# A nanobody against the ribosomal silencing factor RsfS

How can a protein cover exposed hydrophobic side chains when charged groups lie among them? This site on RsfS, a ribosomal silencing factor from Gammaproteobacteria, posed that problem: its strands and helices presented aliphatic and aromatic residues beside carboxylates, which are costly to strip of water. All structures and binding changes described here were predicted by computation, not observed.

Target sequence: MNSEQLLELVTTALEDIKAQNIRTIDVRGKTTLADYMVIASGTSGRHVQSAAESVALEAKKAGIQPLGVEGQESQEWVLVDLNDVIVHVMLPETRDFYNLEKLWLAEEAADTEKAAPEDPSLERVRRLRG

Starting nanobody: QVQLQESGGGLVQAGGSLRLSCAASERNAMILAMGWFRQAPGREREFLAQIKWFEDSTYYAESVKDRTTISRDNAKNTVYLEMNNLNADDTGIYFCAALAVVRGPKLKLGVYWGQGTQVTVSS

This is the structural model for those sequences.
């Protein structure tokens, strides 16, 4: 399966689960990470999870083993790594959130956090805000 | 991996303008947005502006929006900051930052910083 066929599989899966504001971005020649980036919104945290799971399931059915699904526990920003296609499923406010100055400051704190012990239950509020 | 290099700092006269550049170099990564921050001595790092890398979306801090422009040149993998009508309060170290997805053992979203460039505004 080439990356364009994989892209169509991904967008179809997202449409079938009624993900919103699906955007496809051709990143060939702009990065070596992937050929395409797909961004979509879910209407709830459960919908974000379900949309990401649907993409991963449909890829597996087509013989493409996902390299990973990251951030599912957040329910706000889930990444599906299909190698040639990277899929972002986000809540609308999280999608807008990376335009906000607070996101940049929160990411700086997270970089400092990598040197400190982590308790997932204590990080729950921070994940919900993104 | 994401590496950022700011340039264009230095001494500027009050009432003048600055134009900073930040060249990005990434490997196994994809930049989603870039931003500019600054830090004056004894103060906290201050957000100035950000731009999405694949969309026409910019956002500015209220304190500087009337005299500040962020722009990008995706072909050169570079983000720019222009700021007019400078005064002494604009003195500080200016930092470029990138929000990026990086593939290591697994895919990770993170913020990456340049080393900064000094801007000094004199009268």
């Amino acid at each position: 399966m080439n990356s364009e066929q994989l892209l169509e599989l991904v967008t179809t899966a997202l449409e079938d689960i009624k993900a919103q504001n699906i955007r496809t971005i051709d990143v060939r020649g702009k990065t070596t990470l992937a050929d395409y980036m797909v961004i979509a919104s879910g209407t709830s945290g459960r919908h974000v999870q379900s949309a990401a799971e649907s993409v991963a399931l449909e890829a597996k059915k087509a013989g493409i083993q996902p390299l990973g699904v990251e951030g599912q526990e957040s329910q706000e920003w889930v990444l599906v790594d299909l190698n040639d296609v990277i899929v972002h499923v986000m809540l609308p406010e999280t999608r807008d959130f990376y335009n906000l100055e607070k996101l940049w400051l929160a990411e700086e704190a997270a970089d400092t956090e990598k040197a400190a012990p982590e308790d997932p239950s204590l990080e729950r509020v921070r994940r919900l805000r993104g | 991996q994401v590496q950022l290099q700011e340039s264009g700092g230095g001494l500027v006269q009050a009432g003048g303008s600055l134009r900073l550049s930040c060249a990005a170099s990434e490997r196994n990564a994809m930049i989603l947005a870039m931003g500019w921050f600054r830090q004056a001595p004894g103060r906290e790092r201050e957000f100035l502006a950000q731009i999405k890398w694949f969309e026409d979306s910019t956002y500015y801090a209220e304190s500087v929006k009337d005299r500040t422009t962020i722009s990008r040149d995706n072909a050169k993998n570079t983000v720019y900051l222009e700021m007019n009508n400078l005064n002494a309060d604009d003195t500080g170290i200016y930092f470029c930052a990138a929000l990026a997805v990086v593939r290591g053992p697994k895919l990770k979203l993170g913020v990456y910083w340049g080393q900064g460039t000094q801007v000094t505004v004199s009268s």

Numbering runs sequentially along each chain rather than following an antibody scheme. Every substitution was in the binder. Each design was built on the running best and compared with it, and its substitutions were carried forward only if it took that place.

## CDR2 and CDR3 along the target's strands

The first design was E55F+L109K. In CDR2, E55 had formed a salt bridge with target R23, while L109 in CDR3 had rested on target W77. In the model, the new binder plausibly bound better, and it became the running best. The pose shifted, with F55 lying against target R23, I25 and I39, and K109 touching target W77 and L79 and hydrogen-bonding to the W77 backbone. Lysine offers both a hydrocarbon stem and a polar tip, which may have suited this spot, though either substitution could have been responsible.

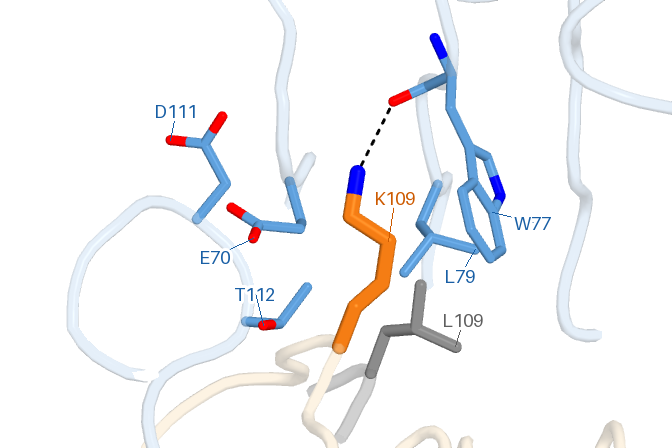
L109K near target E70, W77 and L79, with the old side chain in gray, the new one in orange and target residues in blue. Here and below, any dashes link polar atoms that lie close in one sampled model; a bond that most other predictions lack is treated as absent in the text.

Next came L107T+G110K, both in CDR3. L107 had lain against target L79, D81 and I86, and G110 had only grazed target T112. The predicted result was a gain, making this the running best. T107 stayed on target L79 and hydrogen-bonded to D81, whereas K110 found no lasting partner. The pose moved again, bringing binder K108 and K109 to target E70. A hydroxyl probably suited the D81 carboxylate, although its effect was not isolated.

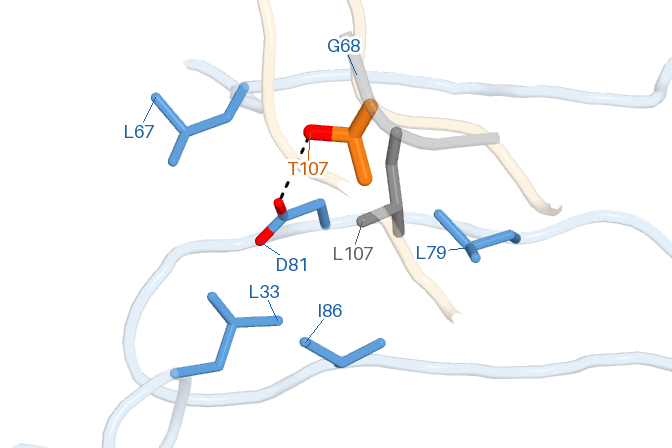
L107T among target L79, D81 and I86.

F55S+K109A replaced the ring on target R23, I25 and I39, along with a lysine that now bonded to target E70 and W77. This was probably a worse binder, by the prediction. Neither small residue kept a steady contact, so both patches were presumably left uncovered.

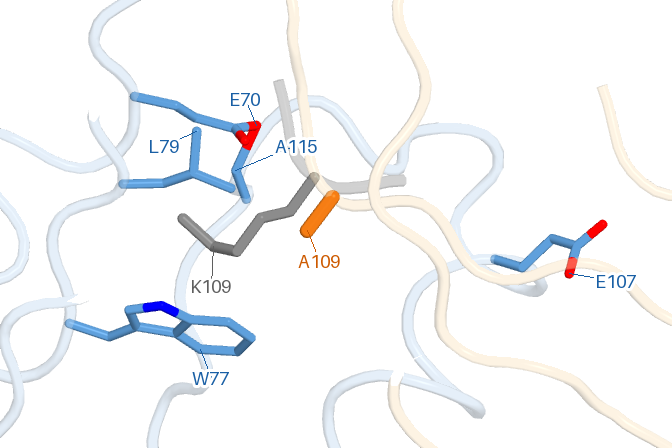
K109A near target E70, W77 and L79.

In F54Y+L99F, the original F54 of CDR2 had covered target I25, V27, K30 and M37, and L99 of CDR3 had met target W77, Y98 and W104. The pair was predicted to be about neutral for affinity and was not kept. Y54 retained those partners except I25, and F99 exchanged target Y98 for L103. Both residues still offered broad nonpolar surfaces, which may explain the tolerance.

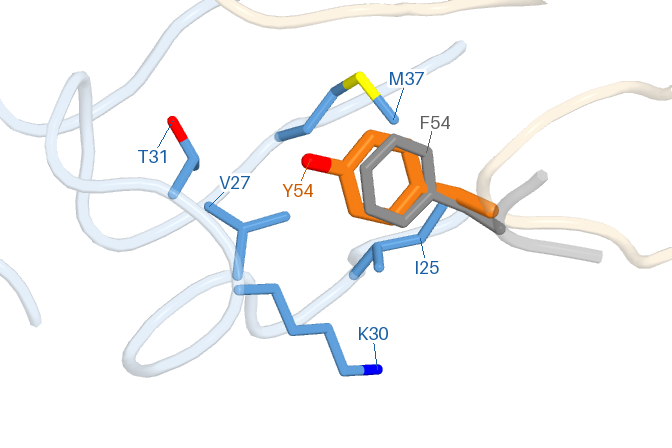
F54Y beside target I25, V27, K30 and M37.

## Between the strands and the helical patch

Y59M+L99D changed a CDR2 tyrosine that had brushed target Y98 and E101, and the leucine among target W77, Y98 and W104. The binder was expected to bind far less tightly. M59 remained marginal, while D99 touched only target L100, and binder K109 lost its salt bridge to target E70. Placing a carboxylate among aromatic rings was the likelier cost.

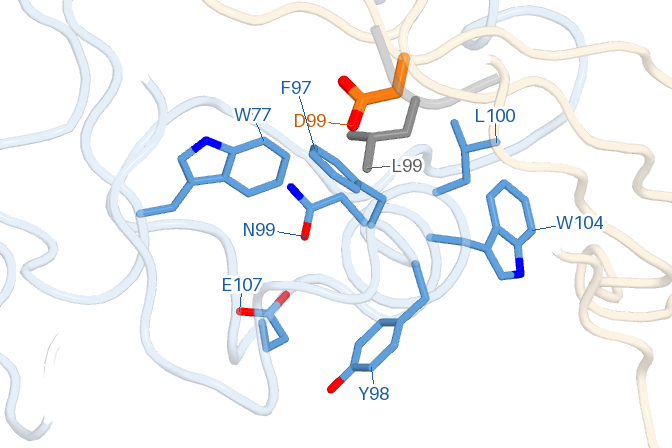
L99D near target W77, Y98, L100 and W104.

T107L+K109R restored the starting leucine in place of the threonine on target L79 and D81, and exchanged the lysine at target E70 and W77. The model suggested much worse binding. In a shifted pose, L107 regained target I86 but could not hydrogen-bond to D81, and R109 touched target W77 and L79 without engaging E70. Keeping the positive charge had not preserved the salt bridge, so geometry probably mattered too.

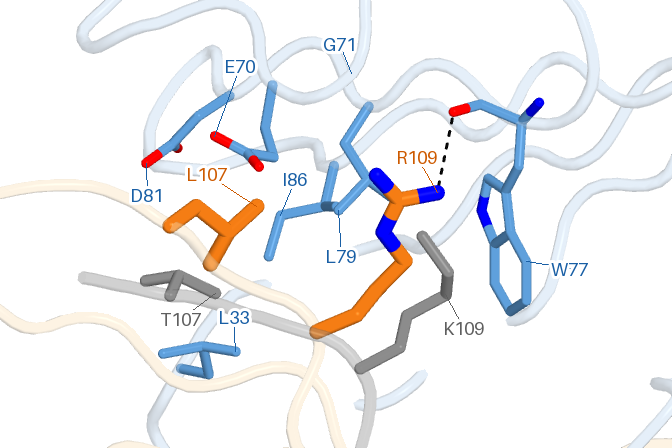
K109R and T107L near target E70, W77, L79, D81 and I86.

K52M+A98I altered a CDR2 lysine lying on target Y98 and a CDR3 alanine at the fringe of target W104. The computed verdict was essentially no change, and the running best stood. M52 moved onto target L100, apparently trading one contact for another, and I98 stayed peripheral.

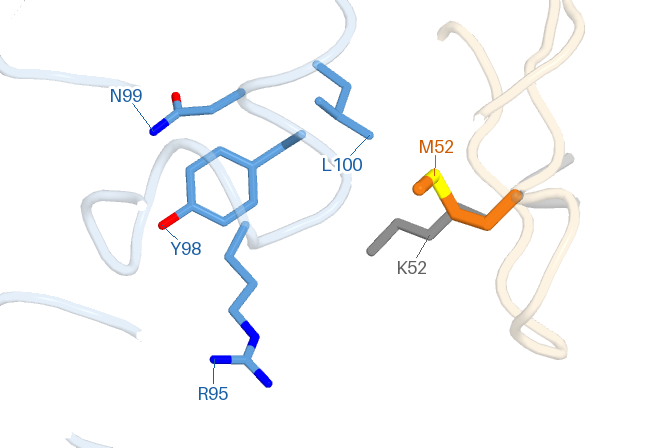
K52M near target Y98 and L100.

Y59R+T107A replaced the tyrosine skirting target Y98 and E101 and the threonine bonded to target D81. The model marked this as probably a worse binder. R59 reached target F97, but A107 touched only target G68. Alanine's inability to reach L79 or bond to D81 was a plausible cause.

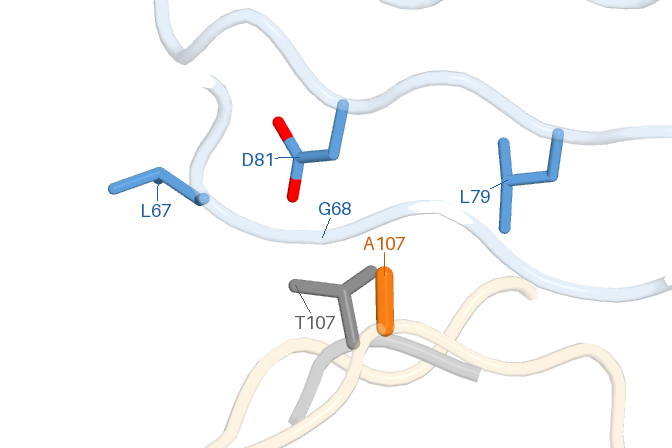
T107A near target G68, L79 and D81.

## CDR1 and the CDR3 loop

In M30Q+K109W, the CDR1 methionine had rested on target T31 and L33, and the lysine had held target E70 and W77. Predicted affinity fell sharply. Q30 hydrogen-bonded to target T31 but left L33. W109 lay against target E70, W77 and L79 without the lysine's polar bonds, and its larger surface apparently did not make up for the pair's losses.

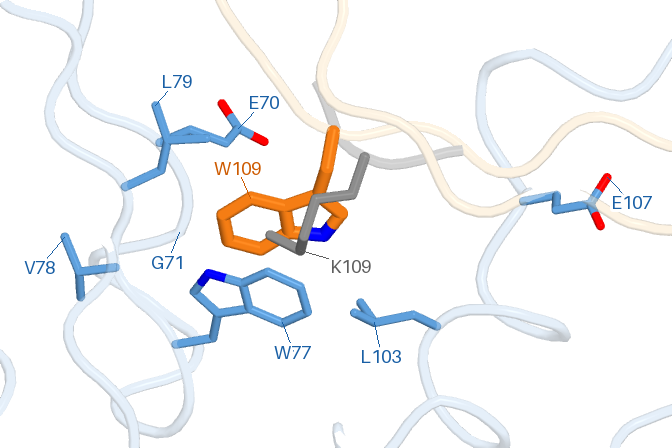
K109W beside target E70, W77 and L79.

N28D+A33E added two acids to CDR1, where N28 had skimmed target L33 and A33 had touched target Y98. The binder was expected to bind about as tightly, so neither was retained. D28 stayed at the margin, while E33 lay along target Y98 and L100 and hydrogen-bonded to the L100 backbone. The added contacts may have been offset by the cost of desolvating a charge.

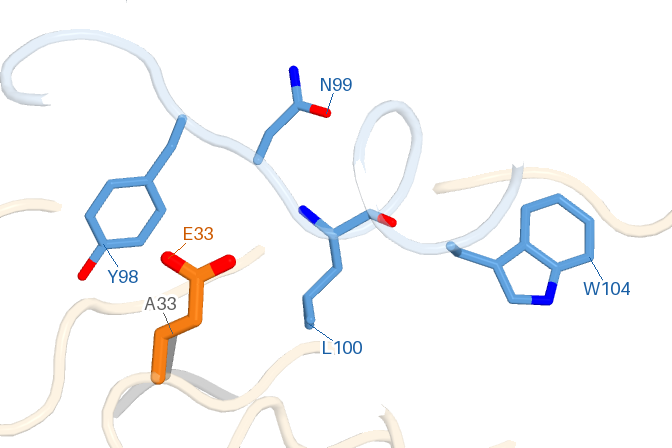
A33E beside target Y98 and L100.

A33V+T107W enlarged the alanine on target Y98 and the threonine on target L79 and D81. In the model, binding was plausibly far worse. V33 moved to target W104. W107 spread across target L33, E70, L79, D81 and I86, and even hydrogen-bonded to D81 and E70. These contacts did not explain the loss, but crowding might: binder M30, R103 and K108 each lost a partner.

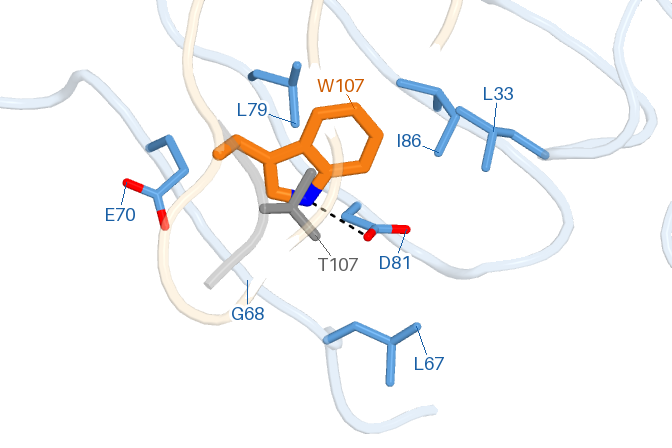
T107W among target L33, E70, L79, D81 and I86.

K108P+K109A removed both lysines at target E70, the second of which had also held target W77. The prediction was a large loss. The pose shifted, leaving P108 on target W77 and L79 and A109 on W77, while binder T107 lost target L79 and D81. Missing charges and proline's backbone constraint could both have disturbed the loop.

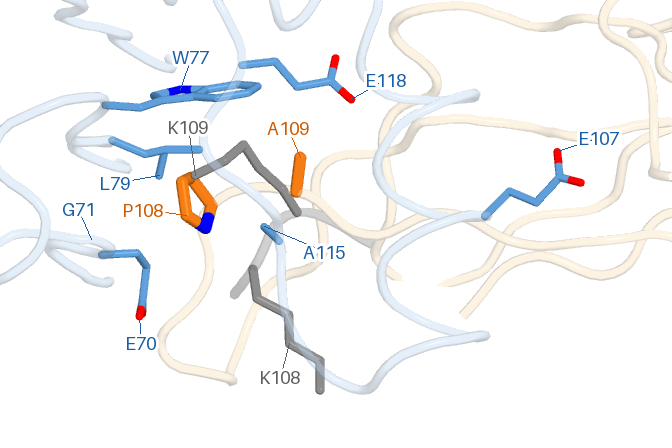
K109A and K108P near target E70, W77 and L79.

## CDR1 and CDR2 across the site

G35Y+F54Y changed a CDR1 glycine that had scarcely reached target W104, and the phenylalanine on target I25, V27, K30 and M37. Computed to be probably a better binder, it became the running best. Y35 settled against target Y98 and L100 and hydrogen-bonded to the Y98 backbone, while Y54 kept the phenylalanine's partners. Since F54Y had appeared in a neutral pair, filling the space at 35 was the likelier source, though it was never tried alone.

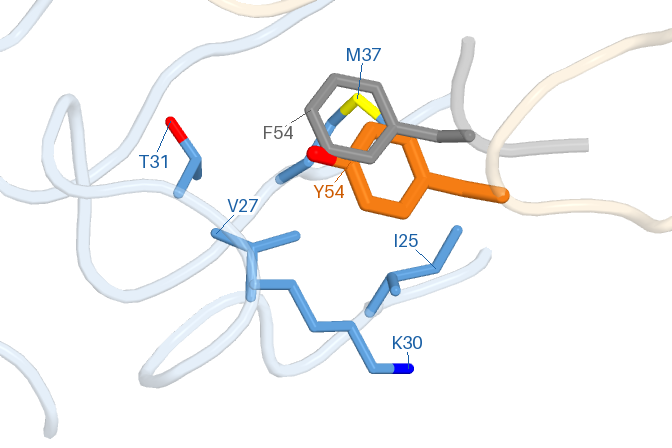
F54Y against target I25, V27, K30 and M37.

M30V+Y54Q replaced the methionine now spanning target V27, T31, L33 and M37, and the tyrosine on target I25, V27, K30 and M37. The pair greatly reduced predicted affinity. V30 kept only target T31 and L33, and Q54 only I25 and M37. A shorter chain and a polar amide probably covered this patch poorly, as neither reached target V27.

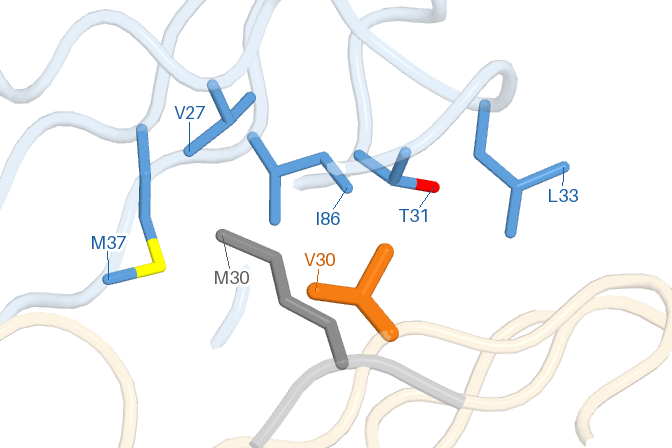
M30V near target V27, T31, L33 and M37.

In K52Y+K108P, K52 had by now been hydrogen-bonding to the backbone of target R95 and D96 while lying on Y98, and K108 had touched target E70. The binder was expected to bind much less tightly. The pose shifted, Y52 merely grazed target R129, P108 nearly left target E70, and binder Y35 lost its hydrogen bond. Methionine had been tolerated at 52 earlier, so a rigid ring there or the proline may have been disruptive.

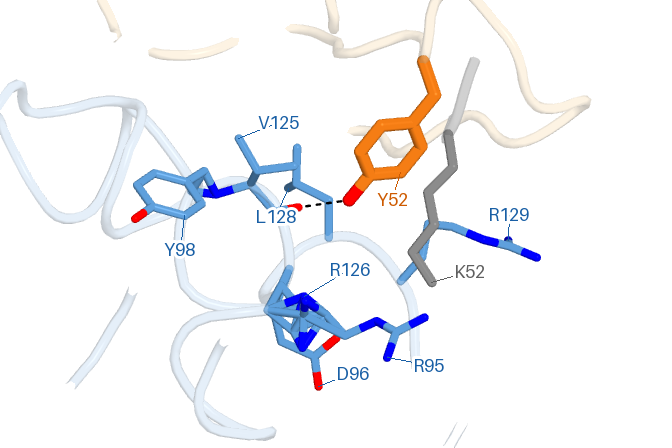
K52Y near target R95, D96, Y98 and R129.

## What the target asked of a binder

The best design overall carried G35Y+F54Y+E55F+L107T+L109K+G110K. It was predicted to bind far better than the starting nanobody, with a confidently modelled interface.

Final sequence: QVQLQESGGGLVQAGGSLRLSCAASERNAMILAMYWFRQAPGREREFLAQIKWYFDSTYYAESVKDRTTISRDNAKNTVYLEMNNLNADDTGIYFCAALAVVRGPKTKKKVYWGQGTQVTVSS

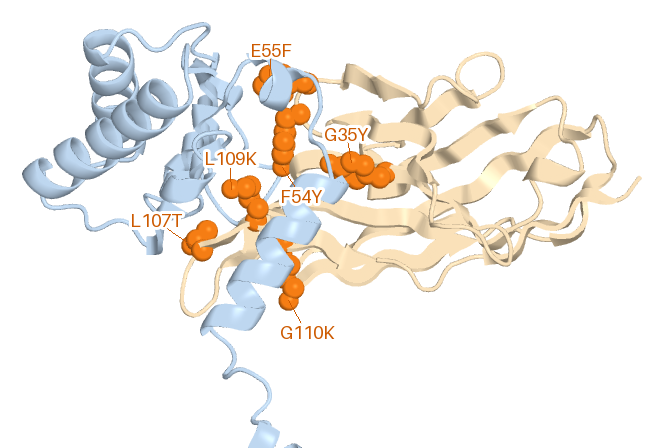
The whole final complex, with the target in pale blue, the binder in pale orange and side chains that differ from the start as orange spheres.

The predictions favored broad nonpolar cover for target I25, V27, M37 and I39, supplied by methionine at binder position 30 and aromatic rings at 54 and 55. Around target W77, Y98 and L100, they favored a hydrophobic residue at binder 99 and tyrosine at 35, with binder K52 reaching the nearby backbone. At the acidic residues, they favored a compact threonine at binder 107 for target D81, alongside the unchanged binder R103, and lysines at binder 108 and 109 for target E70.

Because substitutions came in pairs, these preferences remain inferences. The predictions argued against an acid at binder 99, proline at 108, replacing T107 or K109, and smaller or more polar side chains at 30, 54 and 55.